A lone tyrosine sits among the hydrophobic and charged side chains that line a stretch of β-strands in an epoxide hydrolase from Chondromyces. This surface is the site for a 91-residue minibinder. Every interface described here is a model, and every effect on binding is a prediction from such models, not a measurement.

Target sequence: MSVVFEFIEALEHVEETGDVEPMARLFTPEAELSNLTMPHVERGVDGVRRFWAAYRGTFKAIRSEFRCVVEGERASALEWTSRARASDGAEVMCKGVSMLEHAGGKIRRFQTYIEPQVTRAPSSAA

Starting binder: SDDVAEVYRDFFKMYLKHQLSELGELVDLEDYEIDIDFDFDEDDKSFDVSVSPKNEDASEEDLEILEKGADTLRKSFKKIKKRYKEMLKNQ

Predicted starting complex, target first:
Amino acid sequence: MSVVFEFIEALEHVEETGDVEPMARLFTPEAELSNLTMPHVERGVDGVRRFWAAYRGTFKAIRSEFRCVVEGERASALEWTSRARASDGAEVMCKGVSMLEHAGGKIRRFQTYIEPQVTRAPSSAA
Amino acid sequence: SDDVAEVYRDFFKMYLKHQLSELGELVDLEDYEIDIDFDFDEDDKSFDVSVSPKNEDASEEDLEILEKGADTLRKSFKKIKKRYKEMLKNQ
């Protein structure tokens, strides 16, 4: 079973249920998670849980789709679009790319680049 | 090995696509020559990006936006190349 396939399934589980434990089990104990454009890095078992809990907690609802997937032996890249409902009820769409560095079926480093929404949120006008 | 390099190149190309899309929402990119060149394998080669207007009517404000975008791309490339090199050292 590929690391990318397991990651996508675990992400769907986080998105549907809020349960981060299947996702956390995909990471090594020394894992690092971050957005490349920000200085903060989450680290370790507790860091993995915080990262994904914070991800899910940002939204009342969220669903991601992947459009371009490249999987290598030690690194993989994902291109994604997410449709979400924010805590204030606004509809938002986020796009981005993520890098997974992995070995032995586990993720050692997760880096993501989230394209900020440049247009005014038309759904907030409703 | 070679598959790691391919993944990192593809990752950076996707990142570039998104960054150029962001810039295109702010500036009409059709009015500019934007040349981008990069290589993860060459130790001395950096990321090359240059922006020049196609005509003399270019806005100074738009040029500043594009130069800031170019700087962001240069910084991102440096970080990504460093991680690529670290991956190569680990086998």
């Amino acid at each position: 079973m590929s690391v990318v396939f397991e990651f996508i399934e675990a992400l769907e589980h986080v998105e549907e249920t809020g349960d981060v434990e299947p996702m956390a089990r995909l990471f090594t104990p020394e894992a690092e998670l971050s957005n490349l454009t920000m200085p903060h890095v989450e680290r370790g078992v507790d860091g993995v849980r915080r990262f994904w809990a914070a991800y899910r907690g940002t939204f009342k609802a969220i669903r991601s789709e992947f459009r371009c997937v490249v999987e290598g032996e030690r690194a993989s890249a994902l291109e994604w679009t997410s449709r979400a409902r924010a805590s204030d009820g606004a509809e938002v769409m986020c796009k981005g790319v993520s890098m997974l560095e992995h070995a032995g079926g586990k993720i050692r480093r997760f880096q993501t680049y989230i394209e900020p929404q440049v247009t005014r949120a038309p759904s907030s006008a409703a | 090995s070679d598959d790691v390099a391919e993944v990192y190149r593809d990752f950076f190309k996707m990142y570039l696509k998104h960054q150029l899309s962001e810039l295109g929402e702010l500036v009409d990119l059709e009015d500019y020559e934007i040349d981008i060149d990069f290589d993860f394998d060459e130790d001395d080669k950096s990321f090359d990006v240059s922006v020049s207007p196609k005509n003399e009517d270019a806005s100074e404000e738009d040029l500043e936006i594009l130069e800031k975008g170019a700087d962001t791309l240069r910084k991102s490339f440096k970080k990504i190349k460093k991680r690529y090199k670290e991956m190569l050292k680990n086998q």

The tyrosine is the target's Tyr113. The binder's first helix lays Val7, Tyr8, Phe11, Met14 and Tyr15 across a largely nonpolar patch that includes the target's Ala75, Ala77, Val97 and Met99. Its second helix reaches the target's Leu36, Arg109 and Gln111. All replacements are in the binder, and each mutant is built on and compared with the best design so far.

The first mutant carries p.Phe11Ala+p.Glu22Ser. It is predicted to bind about as strongly as the starting design, which stays in place. The Phe11 ring spans the target's Ala77, Val97, Ser98, Met99 and Tyr113, whereas alanine keeps only Met99. The binder shifts, its Met14 reaches target Val97, and Ser22 removes a negative charge near target Glu115. These changes may offset the missing ring.

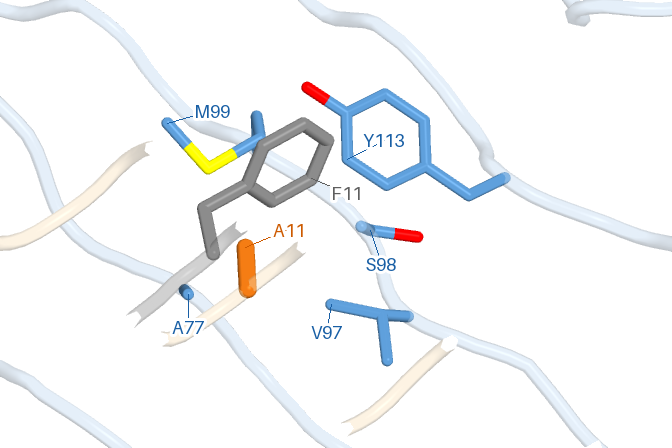
The p.Phe11Ala replacement beside target Ala77, Val97, Met99 and Tyr113, with the old side chain gray, the new one orange and target residues blue. Each close-up shows one of several predicted models, with close polar atoms joined by dashes; the text goes by what most predictions agree on, which may be fewer bonds.

The pair p.Val7Arg+p.His18Ser is predicted to impair binding severely. No reliable pose emerges, so only the old contacts offer clues. Val7 rests on the target's Ala75, Ser76 and Met99, an unpromising place for a long, charged arginine, while His18 hydrogen-bonds to target Glu79 and Glu115. Either replacement could be responsible.

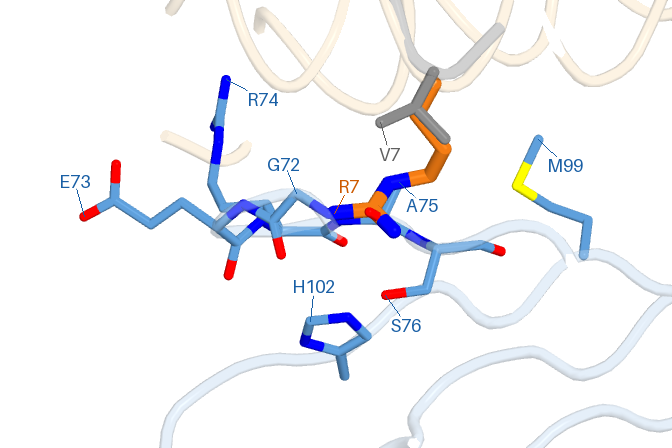
The p.Val7Arg replacement, laid onto the earlier pose, near target Ala75, Ser76 and Met99.

If the binder undergoes p.Phe11Val+p.Asn90Asp, its complex is expected to form far less readily. The model cannot place it with confidence. Asn90 has no lasting target contact, which directs suspicion toward position 11. Yet lost bulk is an incomplete explanation, since the smaller alanine is tolerated alongside Ser22.

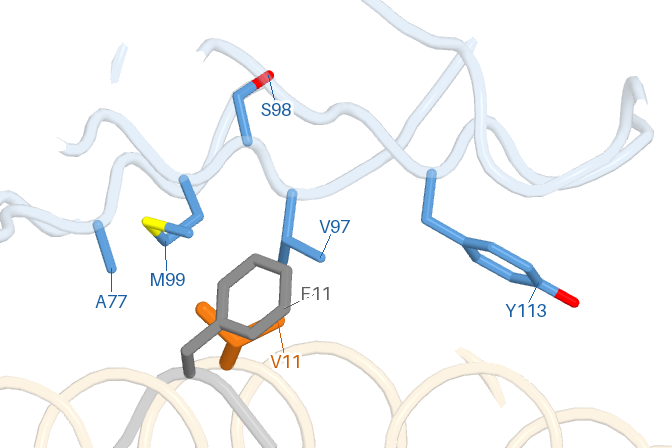
The p.Phe11Val replacement amid target Ala77, Val97, Met99 and Tyr113.

Where p.Ser1Ile+p.Phe11Leu is made, predicted affinity drops steeply, and the pose is again uncertain. Ser1 only grazes target Arg74. Leucine keeps position 11 hydrophobic, but a branched side chain may not reproduce the fit of a flat ring.

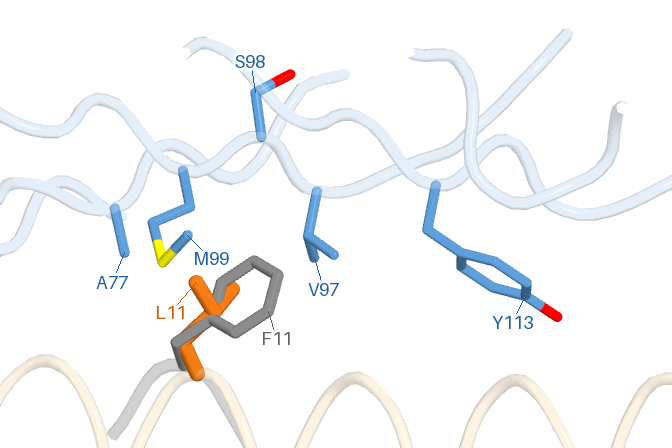
The p.Phe11Leu replacement with target Ala77, Val97, Met99 and Tyr113.

Next comes p.Phe11Ile+p.Ile80Leu. This binder is predicted to bind far more weakly, with no dependable pose. Both replacements disturb packing around target Tyr113, which Phe11 touches from the first helix and Ile80, also resting on target Leu36, from the second. Their effects cannot be separated.

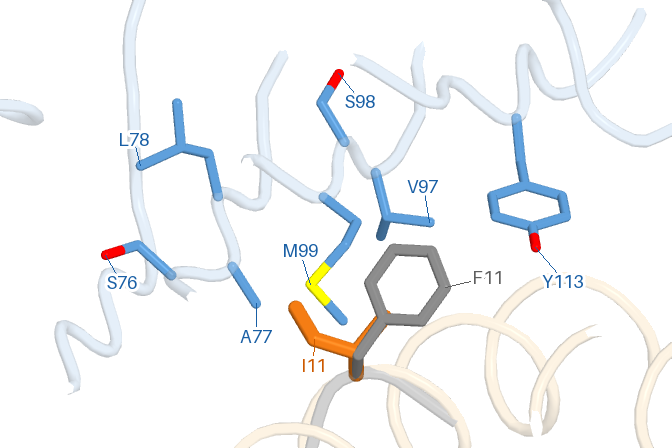
The p.Phe11Ile replacement, superimposed on the earlier pose, among target Ala77, Val97, Met99 and Tyr113.

The combination p.Asp3Pro+p.Phe11Ile probably impairs binding greatly, as computed, and leaves the pose unresolved. Proline cannot supply the side-chain hydrogen bond that Asp3 offers the backbone of target Glu73. Isoleucine at 11 has now fared badly with different partners, which implicates it without isolating it.

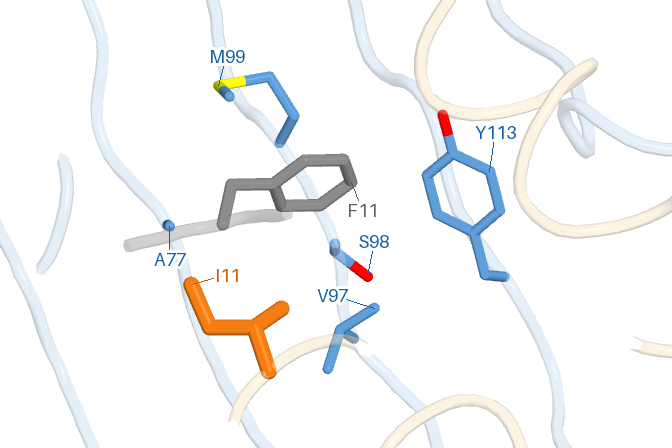
The p.Phe11Ile replacement, set onto the earlier pose, facing target Ala77, Val97, Ser98, Met99 and Tyr113.

With p.Tyr8Asn+p.Phe11Trp, the complex is expected to form less readily. Tyr8 covers the target's Ala75 and Met99, which a small, polar asparagine would do poorly, and tryptophan may be too large for the space Phe11 occupies. Without a trustworthy pose, both ideas remain conjecture.

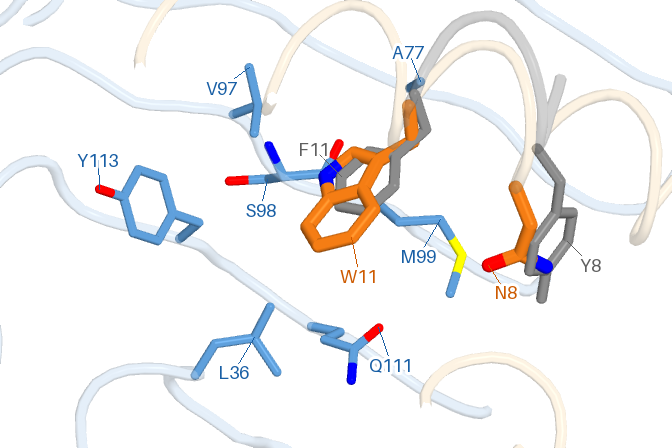
The p.Phe11Trp and p.Tyr8Asn replacements near target Leu36, Val97, Met99, Gln111 and Tyr113.

Where p.Asp3Glu+p.Met87Val is introduced, computed affinity falls sharply and no clear pose remains. Glutamate lengthens the side chain that bonds to the backbone of target Glu73. Valine, short and less suited to a helix, may lose the contact Met87 makes with target Glu101.

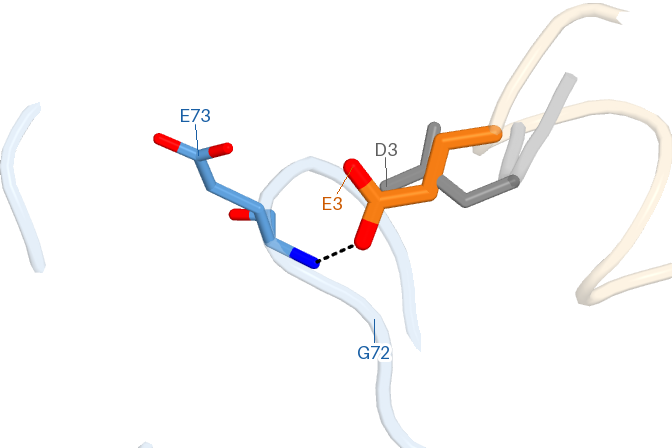
The p.Asp3Glu replacement beside target Gly72 and Glu73.

Another mutant carries p.Met14Phe+p.Glu22Leu. It is predicted to bind about as strongly as the starting design, and is not kept. Phe14 retains methionine's contacts with the target's Cys68, Ala77 and Glu79 and adds Val97, while Leu22 removes the charge near target Glu115. As the binder shifts, its Gln19 gains a hydrogen bond to target Tyr113 and its Ile80 leaves that ring, perhaps an even trade.

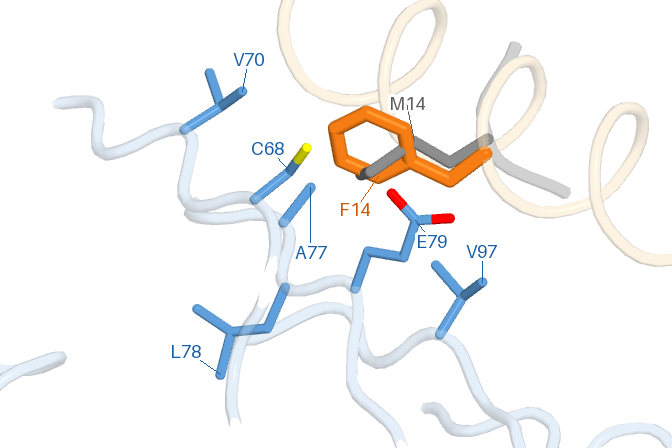
The p.Met14Phe replacement against target Cys68, Ala77, Glu79 and Val97.

The pair p.His18Phe+p.Ile80Val is predicted to impair binding, and yields no convincing pose. Phenylalanine puts a bulky ring with no hydrogen-bonding group between the target's Glu79, Lys95 and Glu115. Valine shortens the side chain resting on target Leu36 and Tyr113. Either could loosen the fit.

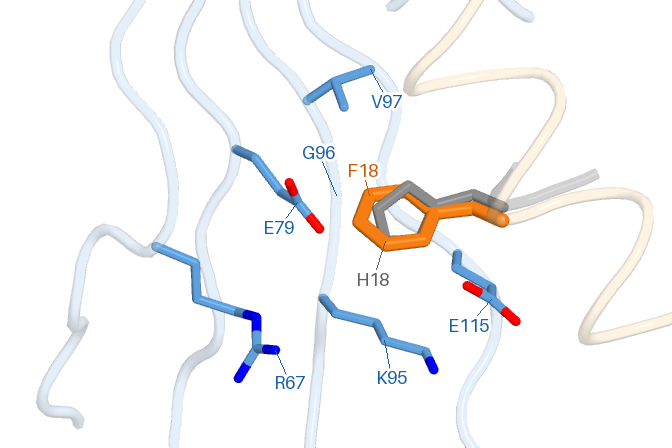
The p.His18Phe replacement near target Glu79, Lys95 and Glu115.

If the binder undergoes p.Lys17Arg+p.Arg83Tyr, its complex is expected to form more readily, and this mutant becomes the best design so far. Arg17 preserves the salt bridge to target Glu79. Tyr83 gives up arginine's hydrogen bond to target Gln111 but still lies against Gln111 and Arg109, without setting one positive charge beside another. That relief is a plausible cause, though the pose also moves, bringing binder Phe11 to target Leu36 and binder Met14 to target Val97.

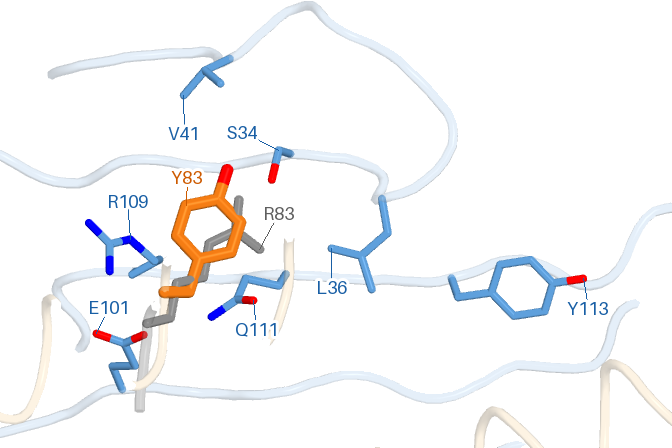
The p.Arg83Tyr replacement with target Ser34, Leu36, Arg109, Gln111 and Tyr113.

Where p.Asp3Glu+p.Glu22Ser is added, predicted affinity climbs, and both replacements are carried forward. Glu3 loses the backbone hydrogen bond to target Glu73 while staying near its negative charge, and Ser22 gives up glutamate's contact with target Pro116. The contacts do not explain the gain. Glu3 is evidently acceptable here, so Val87 looks the likelier liability in their earlier pairing.

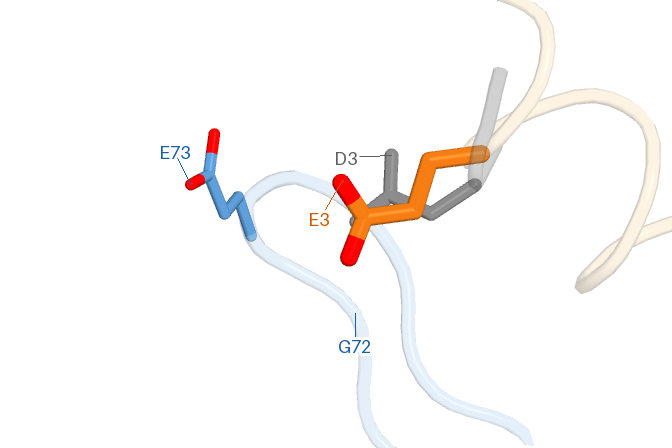
The p.Asp3Glu replacement next to target Gly72 and Glu73.

The next mutant is p.Tyr15Leu+p.Lys79Ile. It is predicted to bind far more weakly than the best design so far. Leu15 keeps the tyrosine's contact with target Tyr113 but no longer reaches Val97. Ile79 still touches target Leu36, yet cannot make lysine's hydrogen bonds to the backbone of Leu36 and Met38. Each helix thus appears to lose a foothold.

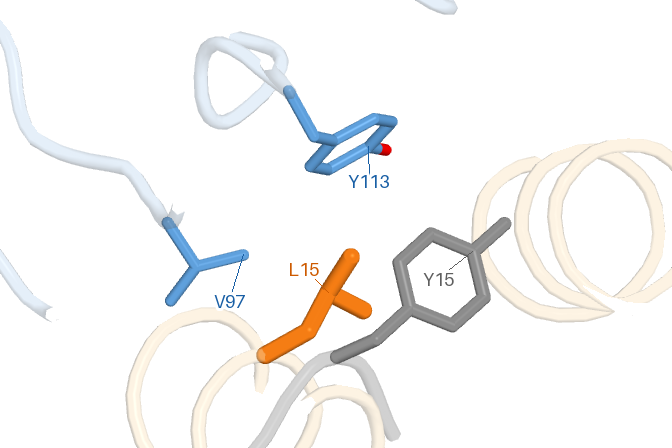
The p.Tyr15Leu replacement beside target Val97 and Tyr113.

The combination p.Phe11Ala+p.His18Val probably improves binding, as modelled, and becomes the best design so far. Ala11 only brushes the patch the ring covered. Val18 rests on the target's Glu79 and Lys95 without histidine's hydrogen bonds. The binder resettles, with Val4 meeting target Ala75, Tyr8 target Gln111 and Met14 target Leu78. Smaller side chains may let the helix seat differently, in a way that valine, leucine or isoleucine at 11 might obstruct, but neither replacement can be credited alone.

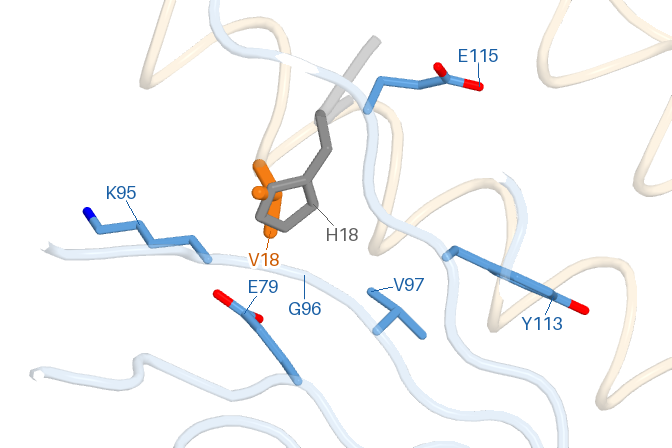
The p.His18Val replacement among target Glu79, Lys95 and Glu115.

With p.Met14Leu+p.Tyr83Asp, the complex is expected to form far less readily. Leu14 loses methionine's contacts with the target's Cys68, Ala77 and Leu78, though it picks up Val69. Tyr83 by now hydrogen-bonds to target Ser34 and covers Leu36, Gln111 and Tyr113, whereas aspartate offers only a hydrogen bond to Tyr113. Thinner packing on both helices is a likely cause.

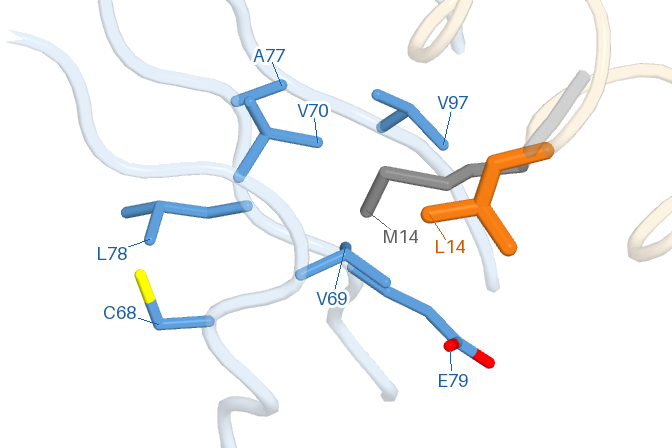
The p.Met14Leu replacement near target Cys68, Val69, Ala77, Glu79 and Val97.

Where p.Thr72His+p.Ile80Leu is made, computed affinity falls steeply. Position 72 exchanges target Glu115 for Pro116. Leu80 holds target Tyr113 but lets go of Leu36, and the binder's Tyr8 loses its hold on target Gln111. Isoleucine and leucine are equal in size, so branching may matter here, in keeping with the earlier poor showing of a Leu80 mutant.

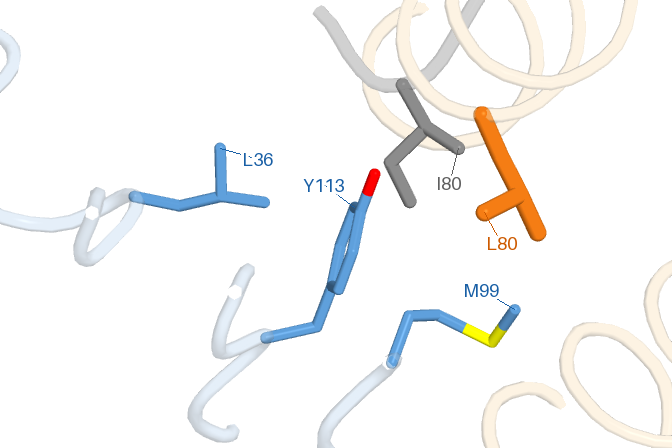
The p.Ile80Leu replacement with target Leu36, Met99 and Tyr113.

A further mutant carries p.Lys68Gln+p.Tyr83Asp. This binder is predicted to bind far more weakly. Position 68 scarcely meets target Val118 in either form. Asp83 gains a salt bridge to target Arg109 and hydrogen bonds to Gln111 and Tyr113, but abandons Ser34 and Leu36, while binder Val4 and Val7 lose contacts. The new polar bonds apparently cannot repay the lost ring and the cost of stripping water from a carboxylate.

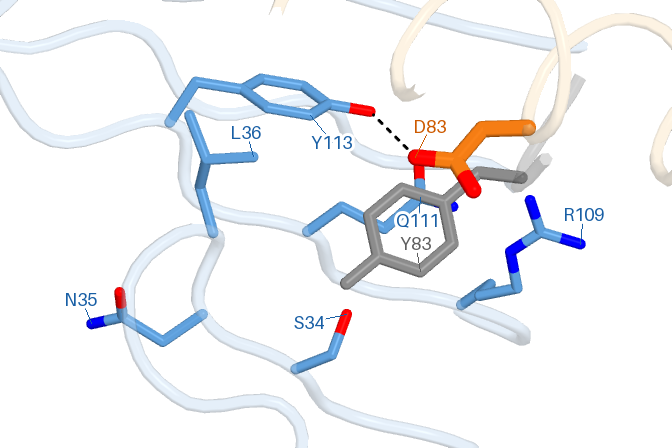
The p.Tyr83Asp replacement amid target Ser34, Leu36, Arg109, Gln111 and Tyr113.

The pair p.Ser21Glu+p.Lys68Gln is predicted to improve binding, and both replacements are kept. Ser21 hardly reaches target Lys95, but the longer glutamate forms a salt bridge with target Arg67, despite lying near target Glu79. Gln68 remains peripheral, so the bridge is the likelier source of the gain. The result also points to Asp83 as the trouble in the preceding mutant.

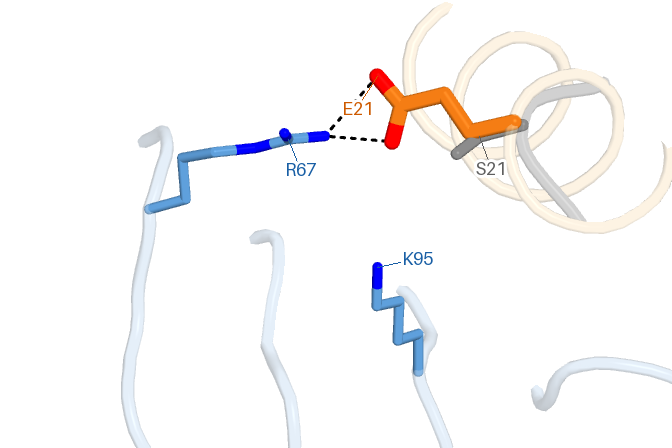
The p.Ser21Glu replacement near target Arg67 and Lys95.

If the binder undergoes p.Thr72His+p.Met87Phe, its complex is expected to form about as readily, and the best design so far stands. His72 leans on target Pro116, and Phe87 takes over methionine's contact with target Glu101. Binder Tyr15 gains contacts while Val7 and Tyr8 lose some. The tolerance of His72 here strengthens the suspicion against Leu80.

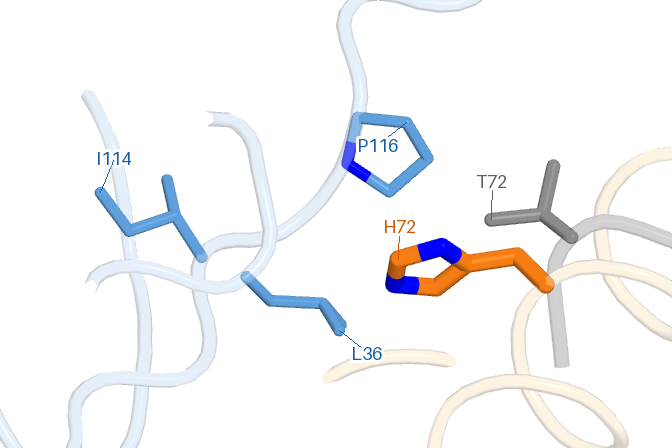
The p.Thr72His replacement with target Leu36, Ile114 and Pro116.

The best design overall carries p.Asp3Glu+p.Phe11Ala+p.Lys17Arg+p.His18Val+p.Ser21Glu+p.Glu22Ser+p.Lys68Gln+p.Arg83Tyr. It has a confidently modelled interface and is predicted to bind far more strongly than the starting design.

Final binder: SDEVAEVYRDAFKMYLRVQLESLGELVDLEDYEIDIDFDFDEDDKSFDVSVSPKNEDASEEDLEILEQGADTLRKSFKKIKKYYKEMLKNQ

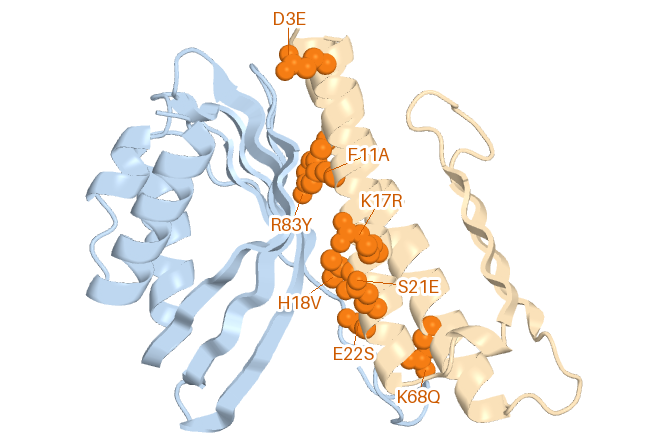
The whole final complex, with the target pale blue, the binder pale orange and side chains that differ from the start shown as orange spheres.

For this target, the predictions favor a hydrophobic core with matched charges around it. On the binder's first helix, Val4 and Val7 cover target Ala75, and Tyr8 lies on target Met99 while hydrogen-bonding to Glu101, Arg109 and Gln111. Position 14 suits methionine, or possibly phenylalanine, spanning target Cys68 to Val97, and Tyr15 meets target Tyr113. Alanine at 11 and valine at 18 are favored as a pair.

On the second helix, the predictions favor lysine at 79 to reach the backbone of target Leu36, isoleucine at 80 to bridge Leu36 and Tyr113, and a tyrosine at 83 that both packs and hydrogen-bonds. At the rim, binder Arg17 pairs with target Glu79, Glu21 with target Arg67, Glu86 with target Arg109, and Glu61 and Asp62 with target Arg120.

The choices to avoid, all judged from paired replacements, are aspartate at 83, leucine or valine at 80, and branched side chains or tryptophan at 11. Arginine at 7, leucine at 14 or 15, isoleucine at 79 and valine at 87 are also suspect. A new salt bridge appears most useful when it adds to the packing and costs none of it.